User: The target is Peptidase A2A, retrovirus RVP subgroup, from Gloeothece.

Target sequence: MEIYPYQYNQLTQQYLPIIEIKIRNLKNPDFEIKDLGILDTGSDITLIPFSVLSRLNTLTAKRKPIEFYGVGNKKTIGIAYRLAVSLDTGNFFKTIVYGCAEDDTQGIMIIGRNILNRFSITFDGINKQIIIND

Starting minibinder: MSIEERLEQFVHLVMVFFAEGGDLEAAEKFFDVVEENDDNSEESIEKILKAGVELLYKAGLKDKIIEALDKFYNN

Backbone model:
Amino acid sequence: MEIYPYQYNQLTQQYLPIIEIKIRNLKNPDFEIKDLGILDTGSDITLIPFSVLSRLNTLTAKRKPIEFYGVGNKKTIGIAYRLAVSLDTGNFFKTIVYGCAEDDTQGIMIIGRNILNRFSITFDGINKQIIIND
Amino acid sequence: MSIEERLEQFVHLVMVFFAEGGDLEAAEKFFDVVEENDDNSEESIEKILKAGVELLYKAGLKDKIIEALDKFYNN
């Protein structure tokens, strides 16, 4: 069991369920970065800005590009990549993520149900914390 | 860098340009060419490079062509 306090987002002036997410290149595991991701049960998929993905060096698109609606009904073009992902201190697992333009997510990763559904997660809005059970 | 890695960087950058430009049709067309020519032969590499350049030009992104080719030839 791991507990993460919500993090303050200056743009929205709110505490949000944001944690550090690690991502790693499958072909070159030495290329690993961590950045902030919001845990979003409203998203089927995980979105990562291209500016974040470019720090992992070479990536290969795995599927046809898709179009979907982001926050505010913005149309977003997603490019599918397979990466290793970890929720902060957890183990890495392989999954599909979608690269997108920086503006589509306000520069933050959106962690969708393809990742969230691998864990038992409690969003405690009263105590402003996330509880993740392995 | 190996020629395979340089080609992957070219493909990635071109796909990013189409996605950032909101041009799903160009992104799909380019992905189809990449998928059909995935054996890293000299012929397949040439087809991918030519397709990326042509599609960038048609999409009004001709200023991006030099940037994309630089990733392939100067890495």
């Amino acid at each position: 069991m791991e507990i993460y306090p919500y993090q303050y987002n200056q743009l929205t002036q709110q505490y949000l369920p944001i944690i550090e997410i690690k991502i790693r290149n499958l072909k070159n595991p030495d290329f690993e970065i961590k950045d902030l991701g919001i845990l979003d049960t409203g998203s089927d998929i995980t979105l990562i800005p291209f500016s974040v993905l470019s720090r992992l060096n070479t990536l290969t698109a795995k599927r046809k590009p898709i179009e979907f609606y982001g926050v505010g009904n913005k149309k977003t073009i997603g490019i599918a990549y397979r990466l290793a992902v970890s929720l902060d201190t957890g183990n890495f697992f392989k999954t599909i993520v979608y690269g997108c333009a920086e503006d589509d997510t306000q520069g933050i990763m959106i962690i969708g149900r393809n990742i969230l559904n691998r864990f038992s997660i409690t969003f405690d809005g009263i105590n402003k914390q996330i509880i993740i059970n392995d | 860098m190996s020629i395979e890695e340089r080609l992957e960087q070219f493909v990635h950058l071109v796909m990013v340009f189409f996605a950032e430009g909101g041009d799903l049709e160009a992104a799909e067309k380019f992905f189809d060419v990449v998928e059909e020519n995935d054996d890293n032969s000299e012929e397949s590499i040439e087809k991918i490079l030519k397709a990326g350049v042509e599609l960038l030009y048609k999409a009004g992104l001709k200023d991006k062509i030099i940037e994309a080719l630089d990733k392939f030839y100067n890495n």

Reply: Nothing here is measured in an assay; all structures and effects on binding are a model's predictions.

User: What do the binder substitutions E5Q and V16Y do?

Reply: They are predicted to destabilize the complex severely, leaving no reliable binding pose. Both lie in helix 1, where E5 has no lasting target contact and V16 rests against the target's F50. Tyrosine may be too bulky there, though its effect cannot be separated from that of E5Q.

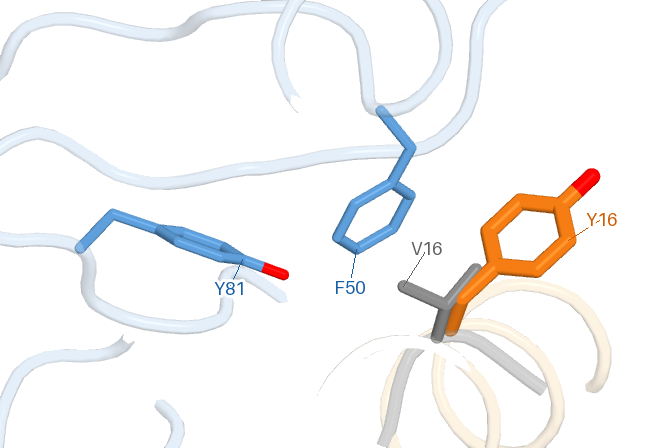
V16Y near target F50 and Y81, with the old side chain gray, the new one orange and target residues blue. These views use one predicted model apiece and draw its polar contacts as dashes; the discussion ignores those that don't recur across predictions.

User: And M15F with F18H, also in helix 1?

Reply: The prediction is strong destabilization, with the binder's placement uncertain. M15 lies against target P65 and I79, while F18 only grazes target I77. A rigid ring may fit that nonpolar surface less well than flexible methionine, and histidine adds polarity nearby.

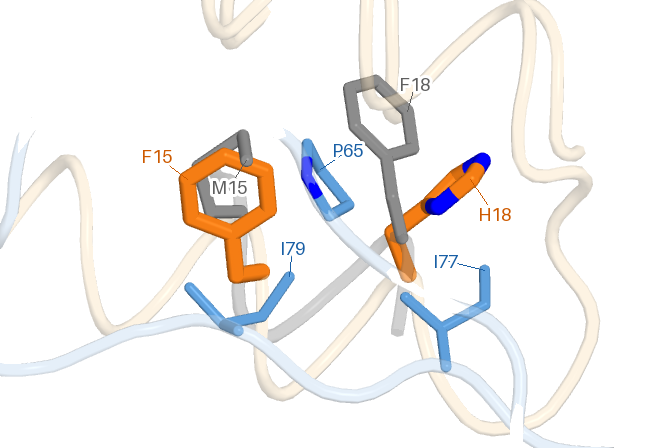
M15F and F18H with target P65, I77 and I79.

User: What about A19S and G22R?

Reply: This variant is predicted to destabilize the complex greatly, and no credible pose emerges. A19 nestles among target F50, I77 and I79, where a serine hydroxyl would probably lack a hydrogen-bond partner. Arginine also replaces a flexible loop glycine that skims target I77.

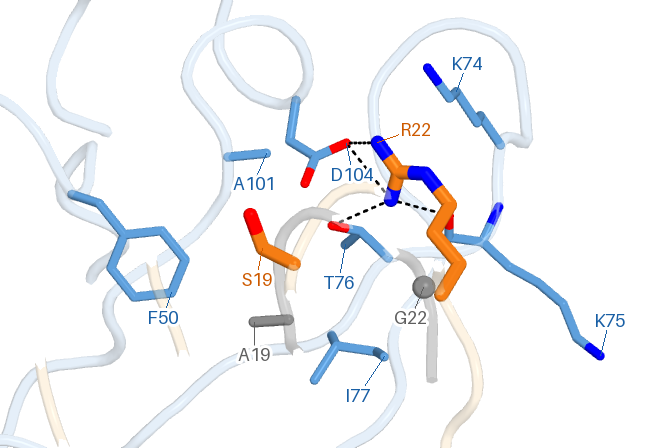
G22R and A19S with target residues including F50, K75 and I77.

User: How do G22I and F31Y fare?

Reply: Together they are predicted to destabilize the complex. I22 meets target K75, whereas glycine brushed I77. In helix 2, F31 lies along the target loop from A61 to P65; tyrosine keeps most of that stretch but loses A61. Either change could be responsible.

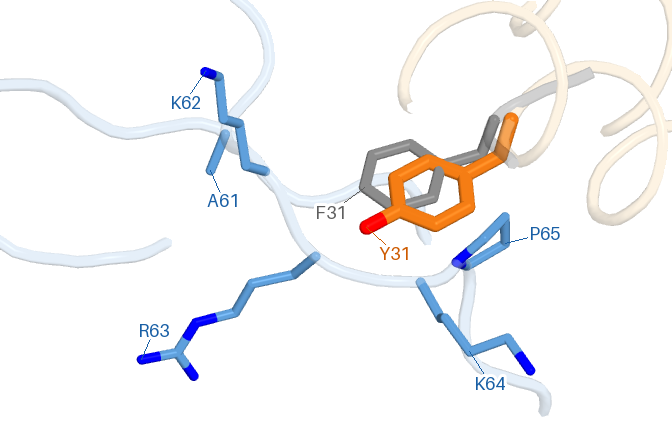
F31Y against the target loop from A61 to P65.

User: What happens with E8Y, A19I and A27V?

Reply: A large destabilization is predicted, without a dependable pose. Tyrosine cannot keep E8's salt bridge to target K27. The other substitutions put branched side chains where alanines sit close to the target, A19 by F50, I77 and I79, and A27 by P65, so crowding is plausible.

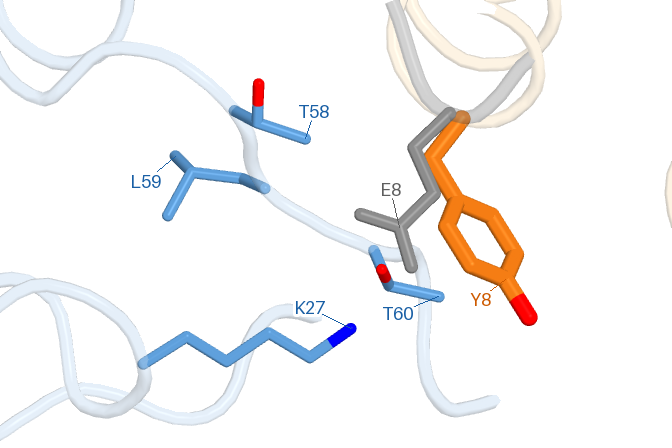
E8Y, overlaid on the earlier design's pose, near target K27, T58, L59 and T60.

User: And F18L with E35S?

Reply: This pair is predicted to stabilize the complex, and the variant becomes the template. L18 gives up phenylalanine's faint touch on target I77, position 35 has no persistent target contact before or after, and binder Q9 loses its hydrogen bond to target N57. These contacts do not explain the gain.

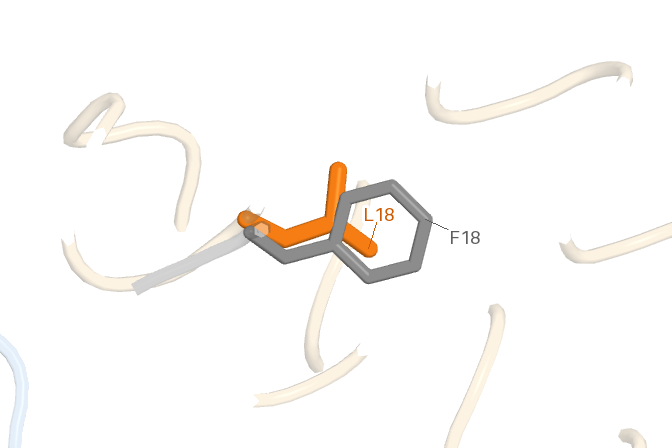
F18L, with no target residue near enough to draw.

User: What do F31Y and D38A do to that template?

Reply: They are predicted to destabilize the complex. Y31 covers target K62 through P65, just as F31 does in the template. Alanine, however, removes the salt bridge from binder loop residue D38 to target K62. That is a plausible cost, but the tyrosine may contribute too.

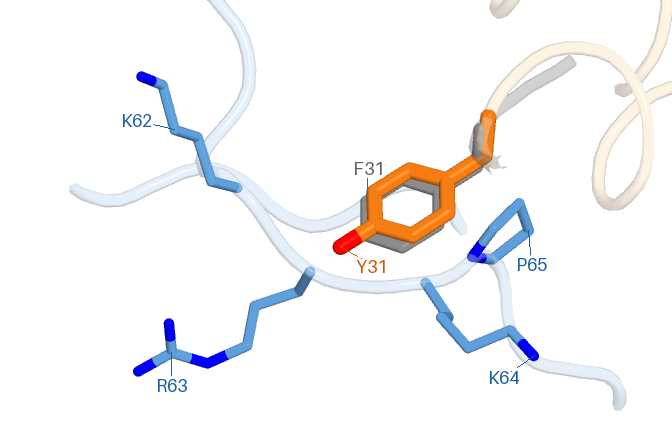
F31Y alongside target K62, R63, K64 and P65.

User: How about F31M and D32S?

Reply: Destabilization is the predicted result. M31 reaches target T60 and K62 but leaves R63 through P65, and S32 drops aspartate's marginal contact with K64. Binder M15 and A27 also lose target P65. Gains elsewhere, including binder E8's salt bridge to target K27, apparently do not compensate, suggesting that the ring helps seat the binder on this loop.

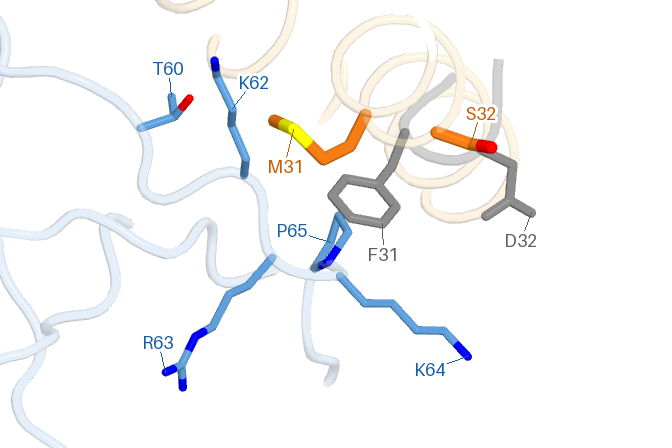
F31M and D32S with target T60 and K62 through P65.

User: What comes of A19I with D38W?

Reply: The pair is predicted to destabilize the complex sharply, and the pose becomes unreliable. Isoleucine again adds bulk where A19 fits against target F50, I77 and I79, while tryptophan removes the charge that pairs with target K62.

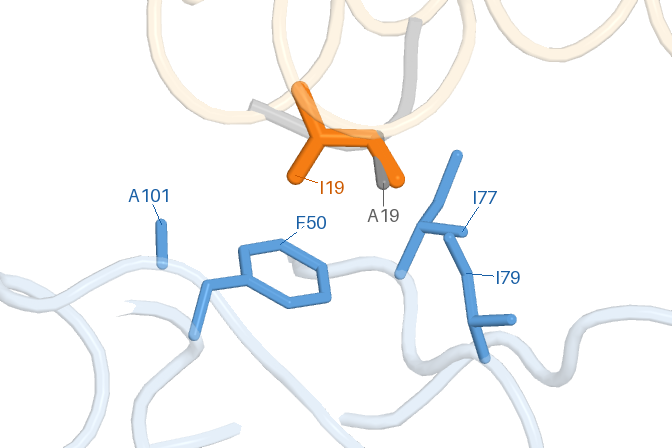
A19I among target F50, I77, I79 and A101.

User: And L24V, F31D and D32Y, all in helix 2?

Reply: The model predicts severe destabilization and cannot place the binder with confidence. Valine shortens the side chain that reaches target E67 and I77. Aspartate replaces the ring spread along target K62 through P65, and although that loop is basic, charge may be a poor substitute for a broad surface. D32 had only grazed target K64.

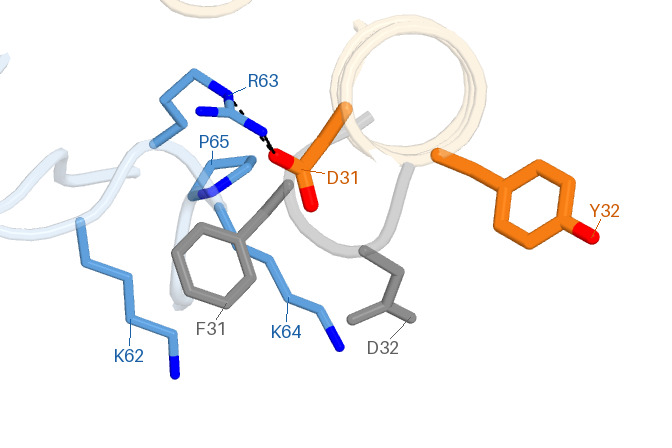
F31D and D32Y beside target K62 through P65.

User: What about A19S, L24V and D32L?

Reply: These are also predicted to destabilize the complex heavily, with no trustworthy pose. Serine brings polarity to the target's F50, I77 and I79 patch, valine has less reach toward E67 and I77, and leucine removes a negative charge near K64. Their separate costs are unknown.

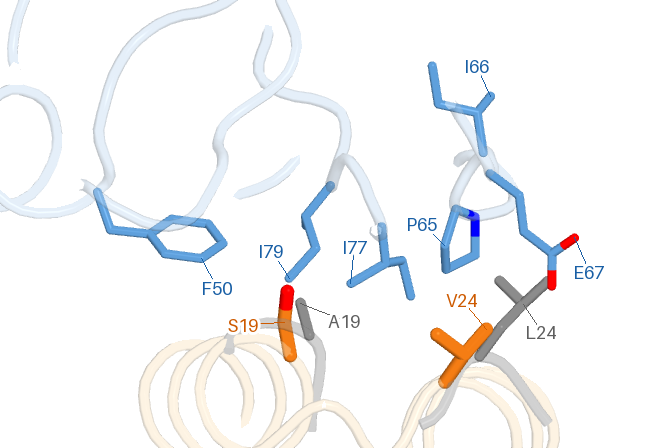
L24V and A19S with target residues including F50, E67, I77 and I79.

User: How do L24F and D38E compare with the template?

Reply: They are predicted to stabilize the complex, and both are carried forward. F24 keeps leucine's contacts with target E67 and I77 and adds P65 and I66, although binder A27 loses P65. E38 preserves the salt bridge to target K62. The wider ring contact or the longer acidic side chain could account for the gain.

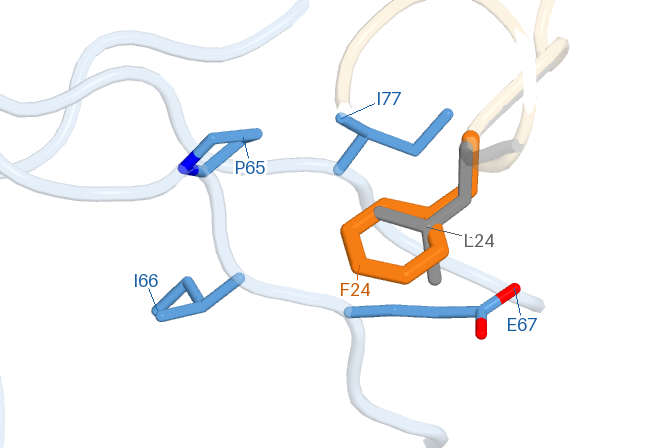
L24F against target P65, I66, E67 and I77.

User: What if F10Y is combined with F24L?

Reply: That is predicted to destabilize the complex. L24 retains target P65, E67 and I77 but loses I66, while binder A27 regains P65. Position 10 in helix 1 stays off the interface with either ring, so any cost of its new hydroxyl would probably be indirect.

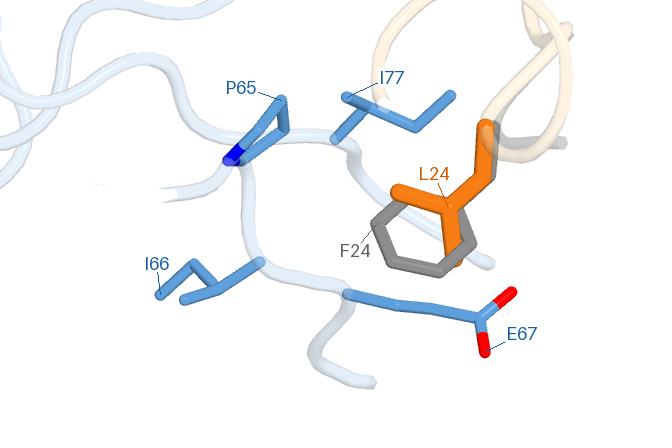
F24L beside target P65, I66, E67 and I77.

User: And F24W with E38D?

Reply: The predicted effect is a large destabilization. W24 touches the same target residues as F24, and D38 still pairs with target K62. Binder E20 loses target A101, while binder E28 gains target K64. Such modest shifts hardly explain the drop, though the larger ring or shorter acid may strain the fit.

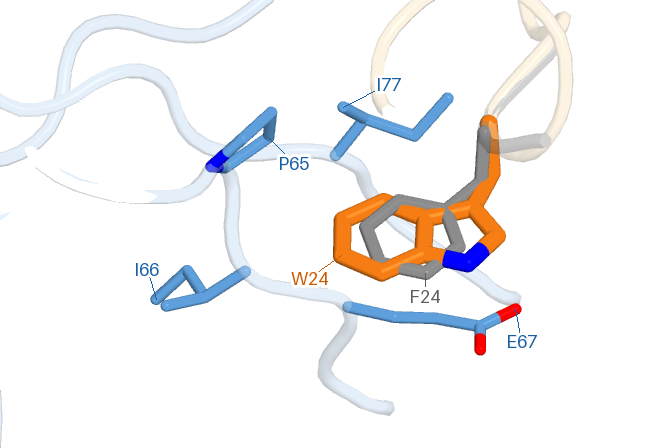
F24W with target P65, I66, E67 and I77.

User: What do H12F, F24L and E42P do?

Reply: The combination is predicted to stabilize the complex and becomes the template. In helix 1, H12 touched target T60 and hydrogen-bonded to Y81. F12 gives up that bond and T60, but lies against S54, T58, L59 and Y81, suggesting that this site suits a nonpolar ring. L24 keeps all of F24's partners this time, and position 42 in helix 3 remains off the interface. Binder E8 trades target L59 for the K27 salt bridge, and binder A27 and F31 regain target P65 and A61, respectively. No substitution can take sole credit.

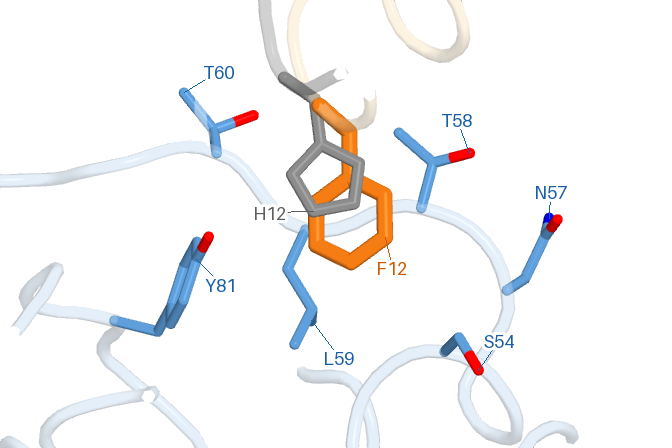
H12F among target residues including S54, T58, L59 and Y81.

User: How do V16K and A27S fare?

Reply: They are predicted to destabilize the complex. K16 still meets target F50 and S27 still meets target P65, and the binder even gains contacts, including Q9's hydrogen bond to target N57. The likely penalty is placing a charge and a hydroxyl against nonpolar rings.

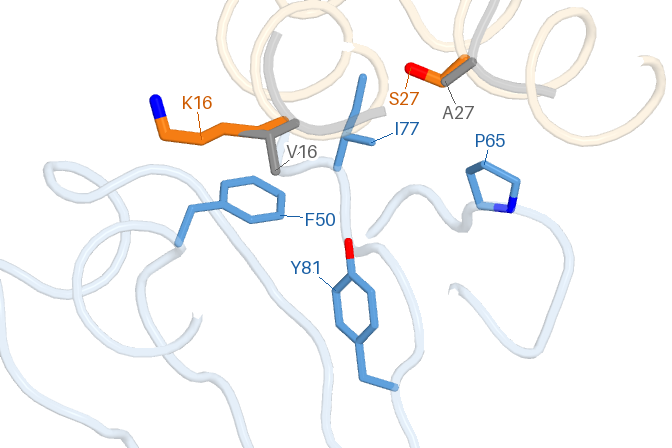
V16K and A27S with target F50, P65, I77 and Y81.

User: What about F12H with D23H?

Reply: Strong destabilization is predicted. H12 recovers the hydrogen bond to target Y81 but loses S54, T58 and L59. Binder loop position 23 only skims target I77 with either residue. This supports the value of phenylalanine at 12, although D23H may share the blame.

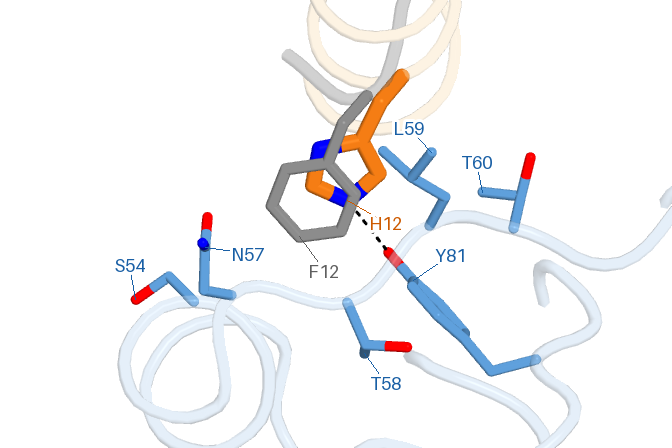
F12H near target residues including S54, T58, L59 and Y81.

User: And M15Y, E28Q and V34A?

Reply: They are predicted to destabilize the complex greatly, leaving its arrangement uncertain. In helix 2, E28 has only a glancing contact with target P65, and V34 has no lasting target partner. M15 lies directly against target P65 and I79, so a poorly fitting ring is a reasonable suspect, as with M15F.

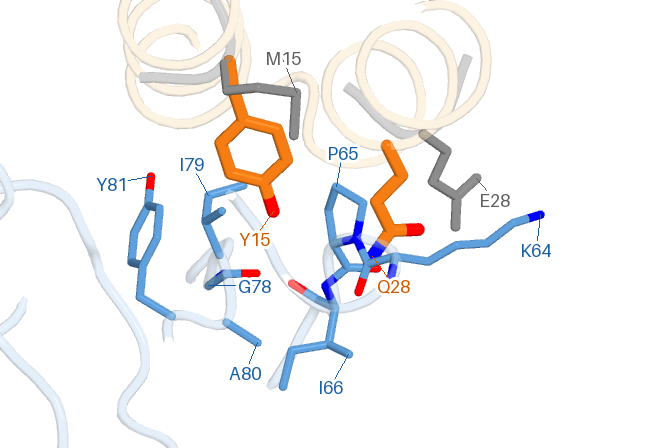
M15Y and E28Q, overlaid on the earlier design's pose, near target residues including K64, P65 and I79.

User: What happens with Q9Y and A19L?

Reply: A major destabilization is predicted, with no convincing pose. Tyrosine enlarges the helix 1 residue that touches target T58. Leucine is chemically suited to target F50, I77 and I79, but probably needs more room than A19's site offers.

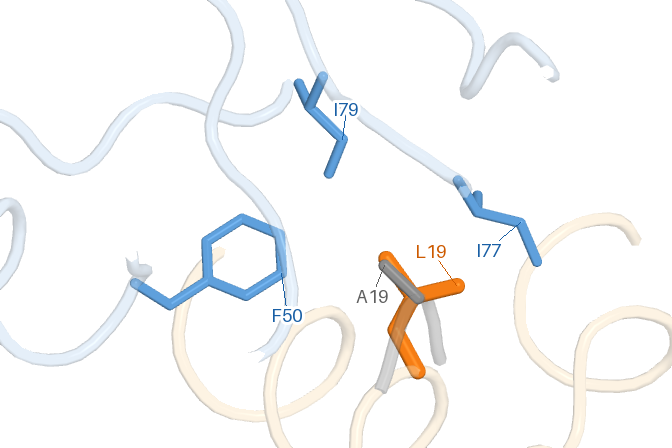
A19L against target F50, I77 and I79.

User: Which design is best overall, and what does this target want from a binder?

Reply: The best design carries H12F, F18L, E35S, D38E and E42P. It is predicted to form a far more stable complex than the start, with a confidently modelled interface.

Final sequence: MSIEERLEQFVFLVMVFLAEGGDLEAAEKFFDVVSENEDNSPESIEKILKAGVELLYKAGLKDKIIEALDKFYNN

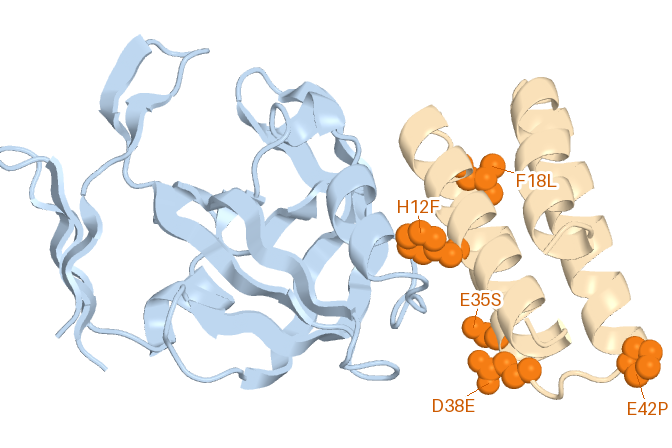
The final complex, with the target pale blue, the binder pale orange and side chains that differ from the start as orange spheres.

The predictions favor a largely nonpolar face across helices 1 and 2, though every variant combines substitutions, so individual preferences are inferences. In helix 1, they favor F12 against target S54, T58, L59 and Y81, flexible M15 against P65 and I79, V16 against F50, and small A19 among F50, I77 and I79. In helix 2, they favor leucine or phenylalanine at 24 against target P65 through E67 and I77, A27 against P65, and F31 along A61 through P65.

Around that face, binder E8 and D32 form salt bridges with target K27 and K64, binder Q9 touches target T58, and binder E20 touches target F50 and A101. An acid at 38 also appears useful, although its bridge to target K62 is not among the final design's contacts.

The predictions argue against larger or polar residues at 16, 19 and 27, aromatic rings at 15, valine or tryptophan at 24, and replacing F31. At 12, they favor broad nonpolar contact over the hydrogen bond to target Y81.